# Antibody swaps at the surface of ribosomal protein bL17c

The antibody Fv studied here covers a mostly helical surface of the large ribosomal subunit protein bL17c, along with neighboring strands and loops. Hydrophobic and charged side chains share this patch.

Target sequence: MIDNGGRFFAMKHGRKIHRLSRPADQRRALLRGLTTQLLKHGRIKTTRAKASAMRKYVDKMITLAKEGSLHKRRQALGFIYEKQIVHALFAEVPERYGDRNGGYTRIIRTLPRRGDNAPMAYIELV

Starting antibody: VH: QVQLVQSGAEVKKPGASVKVSCKASGYTFTDYYINWVRQAPRQGLEWMGMINPDSGRTRYAQKFKDRVTMTRDTSTSTVYMELSSLRSEDTAVYYCARPGGTSVKDTYLAYWGQGTLVTVSS VL: DIVMTQTPLSLSVTPGQPASISCRSSESDVDEDPSLFAYWYLHKPGQPPQLLIYLLSNRASGVPDRFSGSGSGTDFTLKISRVEAEDVGVYYCMQKRKYLSTFGGGTKVEIK

Every structure and outcome below is a computed prediction, with no laboratory measurement behind it. Antibody residues are marked VH or VL and numbered sequentially along each chain; unmarked residues are the target's. Each candidate is compared with the parent sequence, the best design up to that point.

## Isoleucine in place of VH Thr28, leucine in place of VH Lys105

The starting antibody has no reliable modelled placement, so the original contacts of these CDR-H1 and CDR-H3 residues are unknown. What happens to binding with both swaps?

Result: Predicted binding improves greatly, and this candidate becomes the parent sequence. VH Ile28 rests against Arg106, and VH Leu105 against helical Ile85. Nonpolar side chains may suit these spots better, though neither swap can be credited alone.

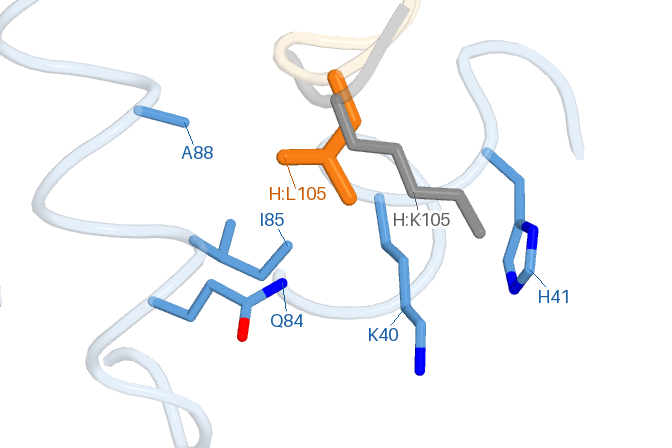
Leucine (orange) in place of VH Lys105 (gray), with target Lys40, His41, Gln84, Ile85 and Ala88 in blue. These views use one predicted model apiece and draw its polar contacts as dashes; the text follows the consensus of the predictions, so the two can differ.

## Isoleucine in place of VH Thr102

In CDR-H3, VH Thr102 lies against Leu125 and hydrogen-bonds to that residue's backbone, while its own backbone bonds to Arg96. Would isoleucine disrupt binding?

Result: Yes, binding is predicted to weaken, so the swap is dropped. Isoleucine keeps the Arg96 bond and meets Gly42 and Glu124, but loses the hold on Leu125. The missing hydroxyl is the likely cause.

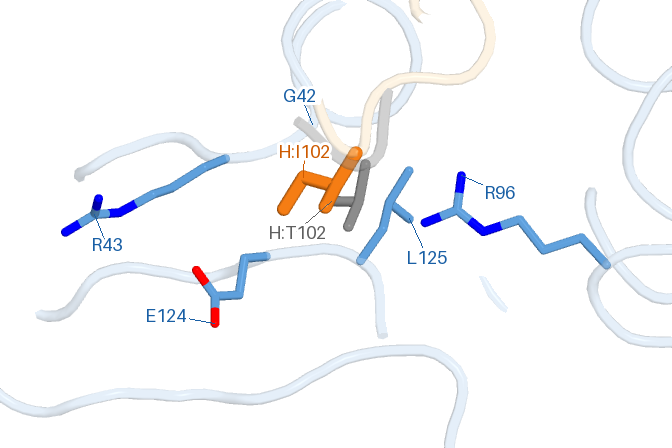
Isoleucine in place of VH Thr102, with target Gly42, Arg96, Glu124 and Leu125.

## Proline in place of VH Val104

VH Val104 of CDR-H3 nestles among helical Leu39, Ala88 and Leu89, sharing a backbone hydrogen bond with Leu39. Would proline make the binder better?

Result: Probably, yes, and the predicted gain carries it forward. Proline stays against Ala88 and Leu89 but gives up Leu39, whose backbone now bonds to VH Ser103 as that serine releases Arg96. VH Leu105 also reaches Lys40, and VL Phe37 reaches Ala88. The ring may hold the loop in a better-fitting shape.

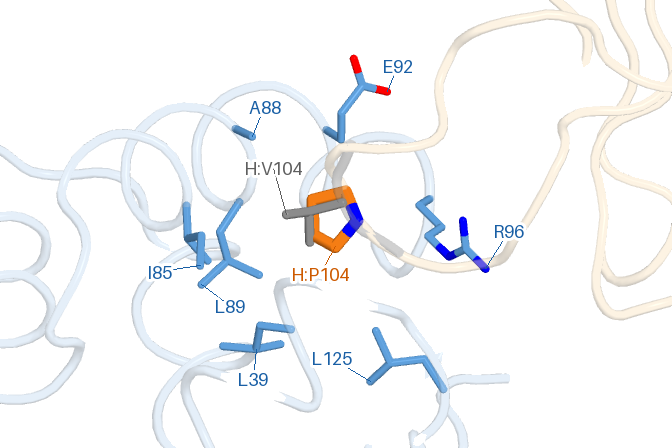
Proline in place of VH Val104, with target Leu39, Ala88 and Leu89.

## Leucine in place of VH Pro104, histidine in place of VH Thr107

VH Pro104 touches Ala88 and Leu89, and VH Thr107, further along CDR-H3, touches Glu92. How does binding respond to this pair?

Result: Modelled binding deteriorates sharply, and the parent sequence stays. Leucine restores the backbone bond with Leu39 but leaves Ala88, while histidine still meets Glu92. VH Ser103 loses its bond to Leu39, and VH Arg57 its salt bridge to Glu95. A looser loop or the bulkier histidine could be responsible.

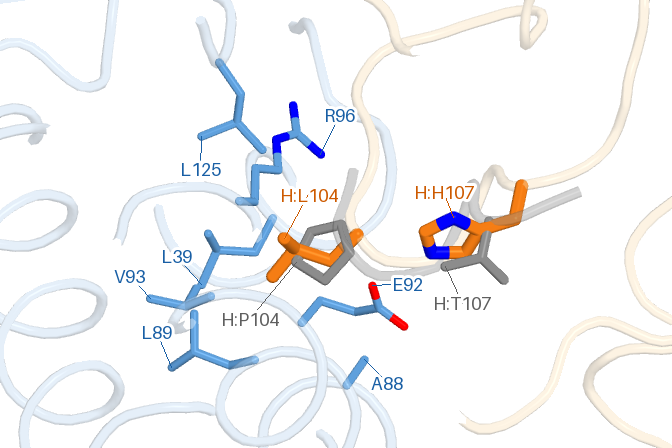
Leucine in place of VH Pro104 and histidine in place of VH Thr107, with target Leu39, Ala88, Leu89 and Glu92.

## Serine in place of VH Asn52, valine in place of VH Ser55

In CDR-H2, VH Asn52 grazes Arg96, and VH Ser55 sits against Asp99 in a target loop. Would these swaps disrupt binding?

Result: No, predicted binding looks undisturbed, though neither is kept. VH Ser52 has no lasting contact, and VH Val55 only brushes Asp99. New hydrogen bonds to Glu95 from VH Tyr33 and VH Arg57 may offset contacts lost at Arg96 and Glu92.

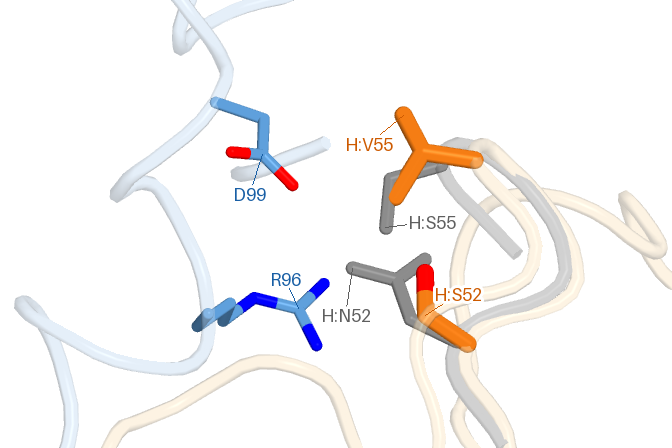
Serine in place of VH Asn52 and valine in place of VH Ser55, with target Arg96 and Asp99.

## Histidine in place of VH Tyr33, glutamate in place of VH Thr102

VH Tyr33 of CDR-H1 covers Glu95 and Arg96 and bonds to the Glu95 backbone. VH Thr102 now bonds to the backbones of Gly42 and Leu125. Would this pair improve the binder?

Result: Probably not; the prediction is far worse, and both are discarded. The antibody has no dependable placement, so contacts cannot explain the drop. Plausibly, glutamate cannot stand in for a hydrogen-bond donor, or histidine covers the helix poorly.

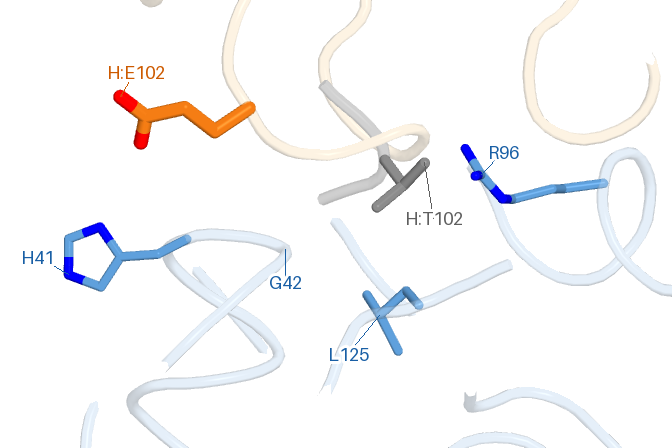
Glutamate in place of VH Thr102, laid onto the parent's pose, with target His41, Gly42, Arg96 and Leu125.

## Methionine in place of VH Arg57

VH Arg57 of CDR-H2 forms salt bridges with Glu95 and Asp99. What happens to binding when the antibody carries methionine here?

Result: Binding is expected to fall steeply, so arginine stays. Methionine only skims Glu95, and the salt bridge from VL Lys96 to Glu92 also disappears. New hydrogen bonds from VL Tyr99 do not compensate, which suggests that this acidic patch needs a positive partner.

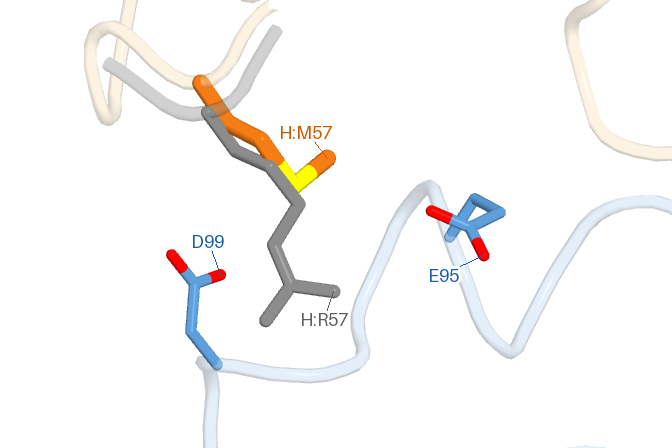
Methionine in place of VH Arg57, with target Glu95 and Asp99.

## Phenylalanine in place of VH Tyr33, histidine in place of VH Met50

VH Tyr33 lies over Glu95 and Arg96 and bonds to the Glu95 backbone, while VH Met50 of CDR-H2 hardly reaches Glu95. Would these swaps disrupt binding?

Result: No, they enhance predicted binding, and both join the parent sequence. Phenylalanine keeps the ring contacts without the hydrogen bond, and histidine bonds to Glu95. That new polar partner may outweigh the losses, which include the bridge from VH Arg57 to Glu95, but each swap's share is unknown.

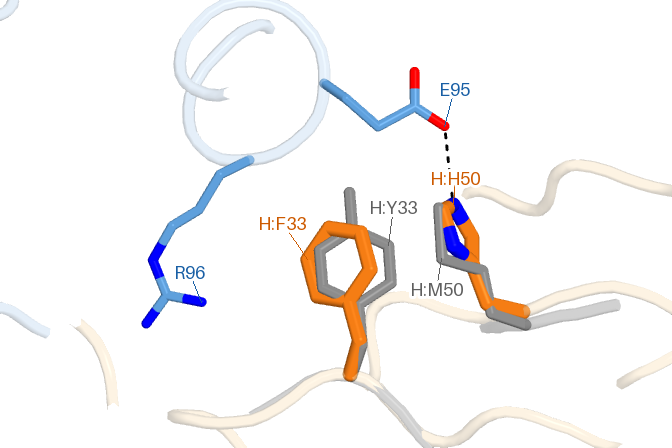
Phenylalanine in place of VH Tyr33 and histidine in place of VH Met50, with target Glu95 and Arg96.

## Tryptophan in place of VH Ser103, methionine in place of VL Phe37

VH Ser103 bonds to the backbones of Leu39 and Lys40 and touches His41. VL Phe37 of CDR-L1 covers Ala88 and Ala91. Would this pair make a better binder?

Result: Probably not; it looks far worse in the prediction and is set aside. Tryptophan presses against Leu39, Ala88, Leu89, Glu92 and Leu125, methionine meets Ala88 and Glu92, and the antibody shifts on the target. The added bulk may be a poor trade for serine's hydrogen bonds, though the VL swap could contribute.

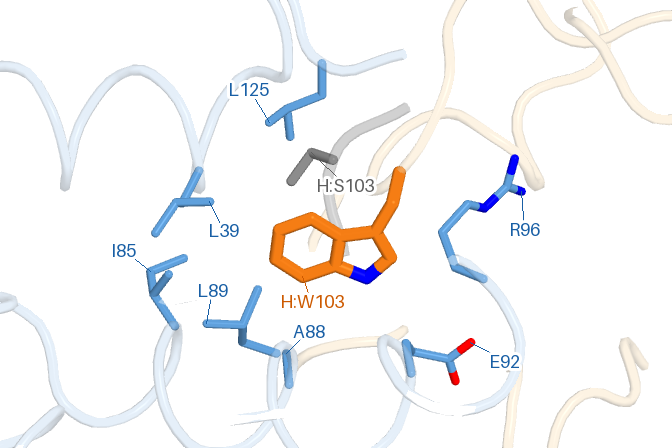
Tryptophan in place of VH Ser103, with target Leu39, Ala88, Leu89, Glu92 and Leu125.

## Tyrosine in place of VL Glu32

VL Glu32 of CDR-L1 forms a salt bridge with Arg73 and leans on His87. What does tyrosine do to binding?

Result: Predicted binding stays about level, and glutamate remains. Tyrosine still touches His87, while VL Asp31 takes over the bridge to Arg73, which probably cushions the change.

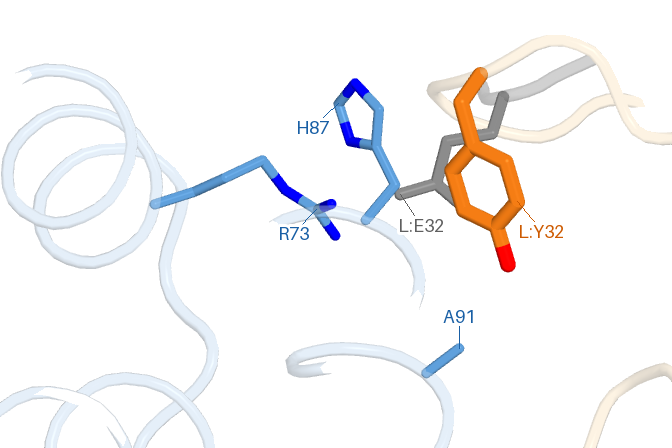
Tyrosine in place of VL Glu32, with target Arg73, His87 and Ala91.

## Tryptophan in place of VH Thr102, histidine in place of VH Asp106

VH Thr102 bonds to the Gly42 and Leu125 backbones and rests against Arg96 and Leu125. VH Asp106 just grazes His41. Would these CDR-H3 swaps disrupt binding?

Result: Yes, modelled binding is severely disrupted, and neither is kept. Tryptophan spreads over Gly42, Arg43, Glu124 and Leu125, its backbone bonding to Arg96, while histidine brushes Lys40 and His41. Losing threonine's hydroxyl again fits the outcome, although histidine may add to the cost.

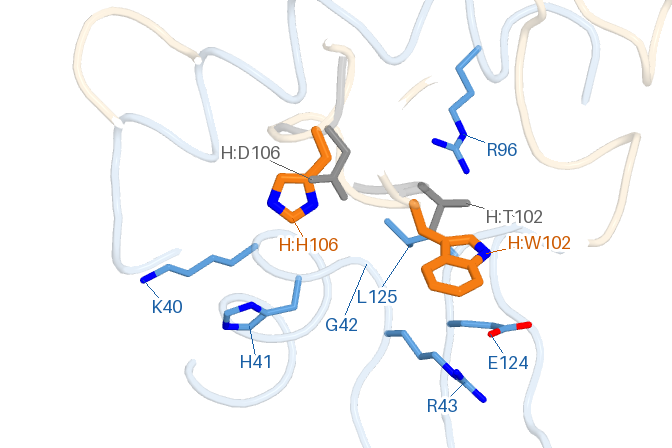
Tryptophan in place of VH Thr102 and histidine in place of VH Asp106, with target His41, Gly42, Glu124 and Leu125.

## Leucine in place of VH Phe33, asparagine in place of VH Thr107

VH Phe33 covers Glu95 and Arg96, and VH Thr107 touches Glu92. Would these swaps improve the binder?

Result: Probably not; predicted binding looks unchanged, and the parent sequence stands. Leucine scarcely reaches Glu95, but asparagine adds a hydrogen bond to Glu92, and VH Leu105 picks up Gln84 and Ile85. Gains and losses may cancel.

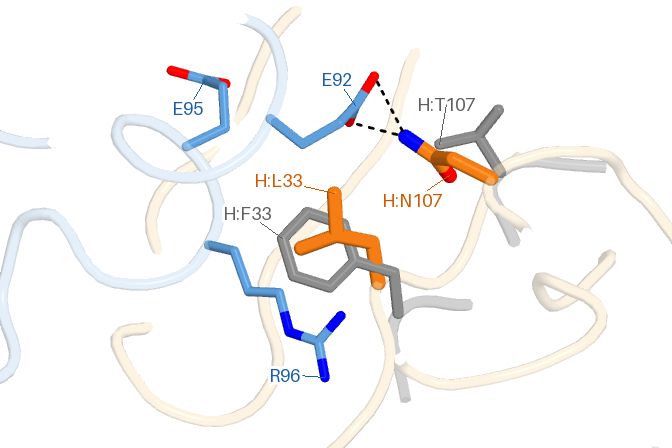
Leucine in place of VH Phe33 and asparagine in place of VH Thr107, with target Glu92, Glu95 and Arg96.

## Asparagine in place of VH Pro104

VH Pro104 now sits against Ala88, Leu89 and Glu92. What happens to binding with asparagine here?

Result: Computed binding deteriorates greatly, so proline stays. No trustworthy placement emerges, leaving the new contacts unknown. A flexible, polar residue probably fits this largely hydrophobic spot poorly.

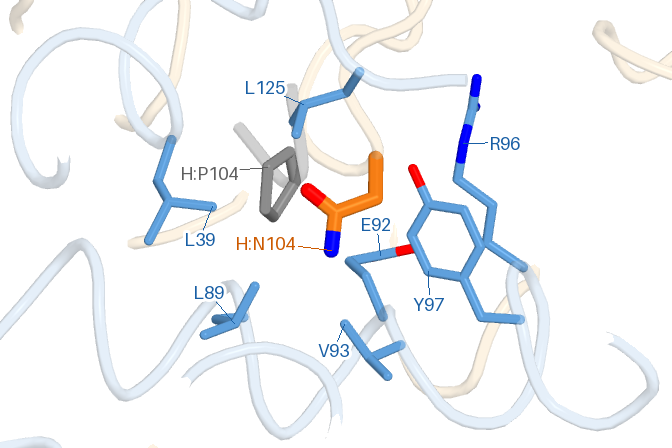
Asparagine in place of VH Pro104, with target Leu39, Leu89 and Glu92.

## Methionine in place of VH His50, proline in place of VH Ser103

VH His50 hydrogen-bonds to Glu95, and VH Ser103 to the Leu39 and Lys40 backbones. Would this pair disrupt binding?

Result: Yes, predicted binding suffers badly, and the candidate is dropped. Its placement is too uncertain to show contacts. Earlier parent sequences settle on the target with VH Met50, so suspicion falls mainly on proline, which lacks a hydroxyl and constrains the backbone.

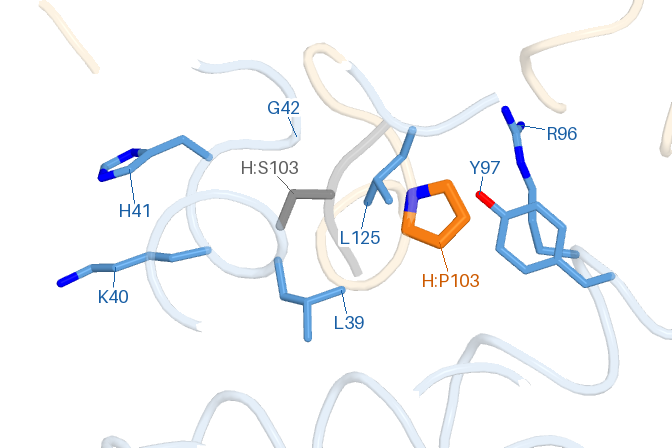
Proline in place of VH Ser103, with target Leu39, Lys40, His41 and Gly42.

## Phenylalanine in place of VH Ser103, histidine in place of VH Thr107

VH Ser103 holds the Leu39 and Lys40 backbones beside His41, while VH Thr107 meets Glu92. Would these swaps make the binder better?

Result: Probably not; the prediction is far worse, and neither is adopted. Phenylalanine lodges among Leu39, Ala88, Leu89, Glu92 and Leu125, and histidine only skims Glu92. VH Pro104 moves from Ala88 and Leu89 to Leu39 and Lys40. The aromatic ring seems to take proline's seat, though histidine may share the blame.

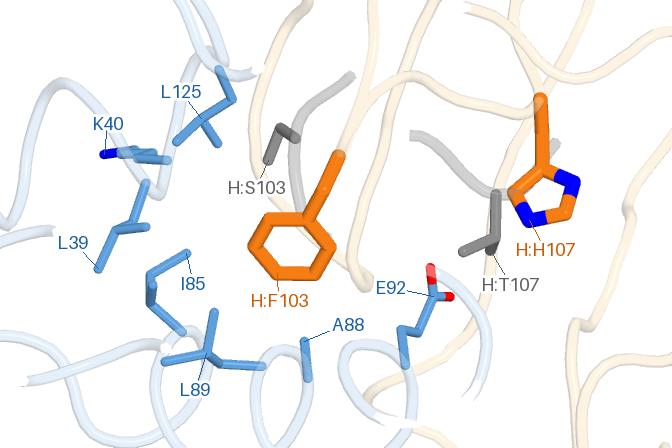
Phenylalanine in place of VH Ser103 and histidine in place of VH Thr107, with target Leu39, Ala88, Leu89 and Glu92.

## What does this target want from a binder?

The best design overall carries the swaps to VH Ile28, VH Phe33, VH His50, VH Pro104 and VH Leu105. It has a confidently modelled interface and is predicted to bind far better than the start.

Final antibody: VH: QVQLVQSGAEVKKPGASVKVSCKASGYIFTDYFINWVRQAPRQGLEWMGHINPDSGRTRYAQKFKDRVTMTRDTSTSTVYMELSSLRSEDTAVYYCARPGGTSPLDTYLAYWGQGTLVTVSS VL: DIVMTQTPLSLSVTPGQPASISCRSSESDVDEDPSLFAYWYLHKPGQPPQLLIYLLSNRASGVPDRFSGSGSGTDFTLKISRVEAEDVGVYYCMQKRKYLSTFGGGTKVEIK

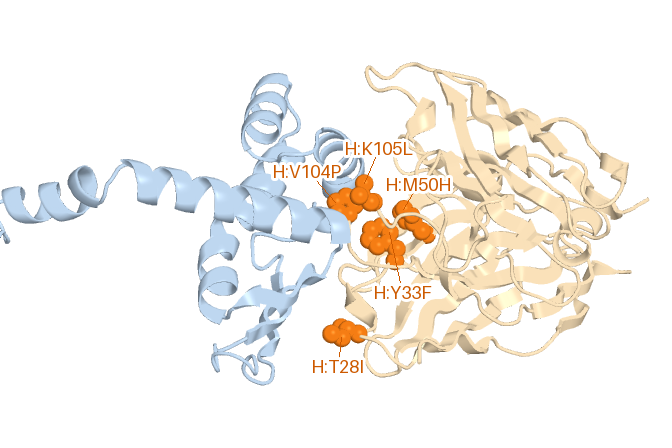
The whole final complex, with the target pale blue, the antibody pale orange and side chains that differ from the start as orange spheres.

The predictions favor a compact CDR-H3. Small hydroxyl side chains, VH Thr102 and VH Ser103, bond to the target's backbone, while rigid VH Pro104 sits on Ala88 and Leu89. Nonpolar VH Leu105 and VH Ile28 are favored as a pair.

Around Glu95 and Asp99, they favor positive charge and hydrogen-bond partners, most clearly VH Arg57, with VH His50 alongside the ring of VH Phe33. Further modelled salt bridges, whose residues are never swapped, join VH Asp31 to Arg106, VH Asp54 to Arg100, VH Arg59 to Glu95 and VL Lys96 to Glu92. VL Glu32, VH Asn52 and VH Ser55 appear more tolerant of change.

The predictions argue against neutralizing VH Arg57, putting a flexible polar residue in place of VH Pro104, or trading the CDR-H3 hydroxyls for bulk, even when the larger side chain touches more of the target.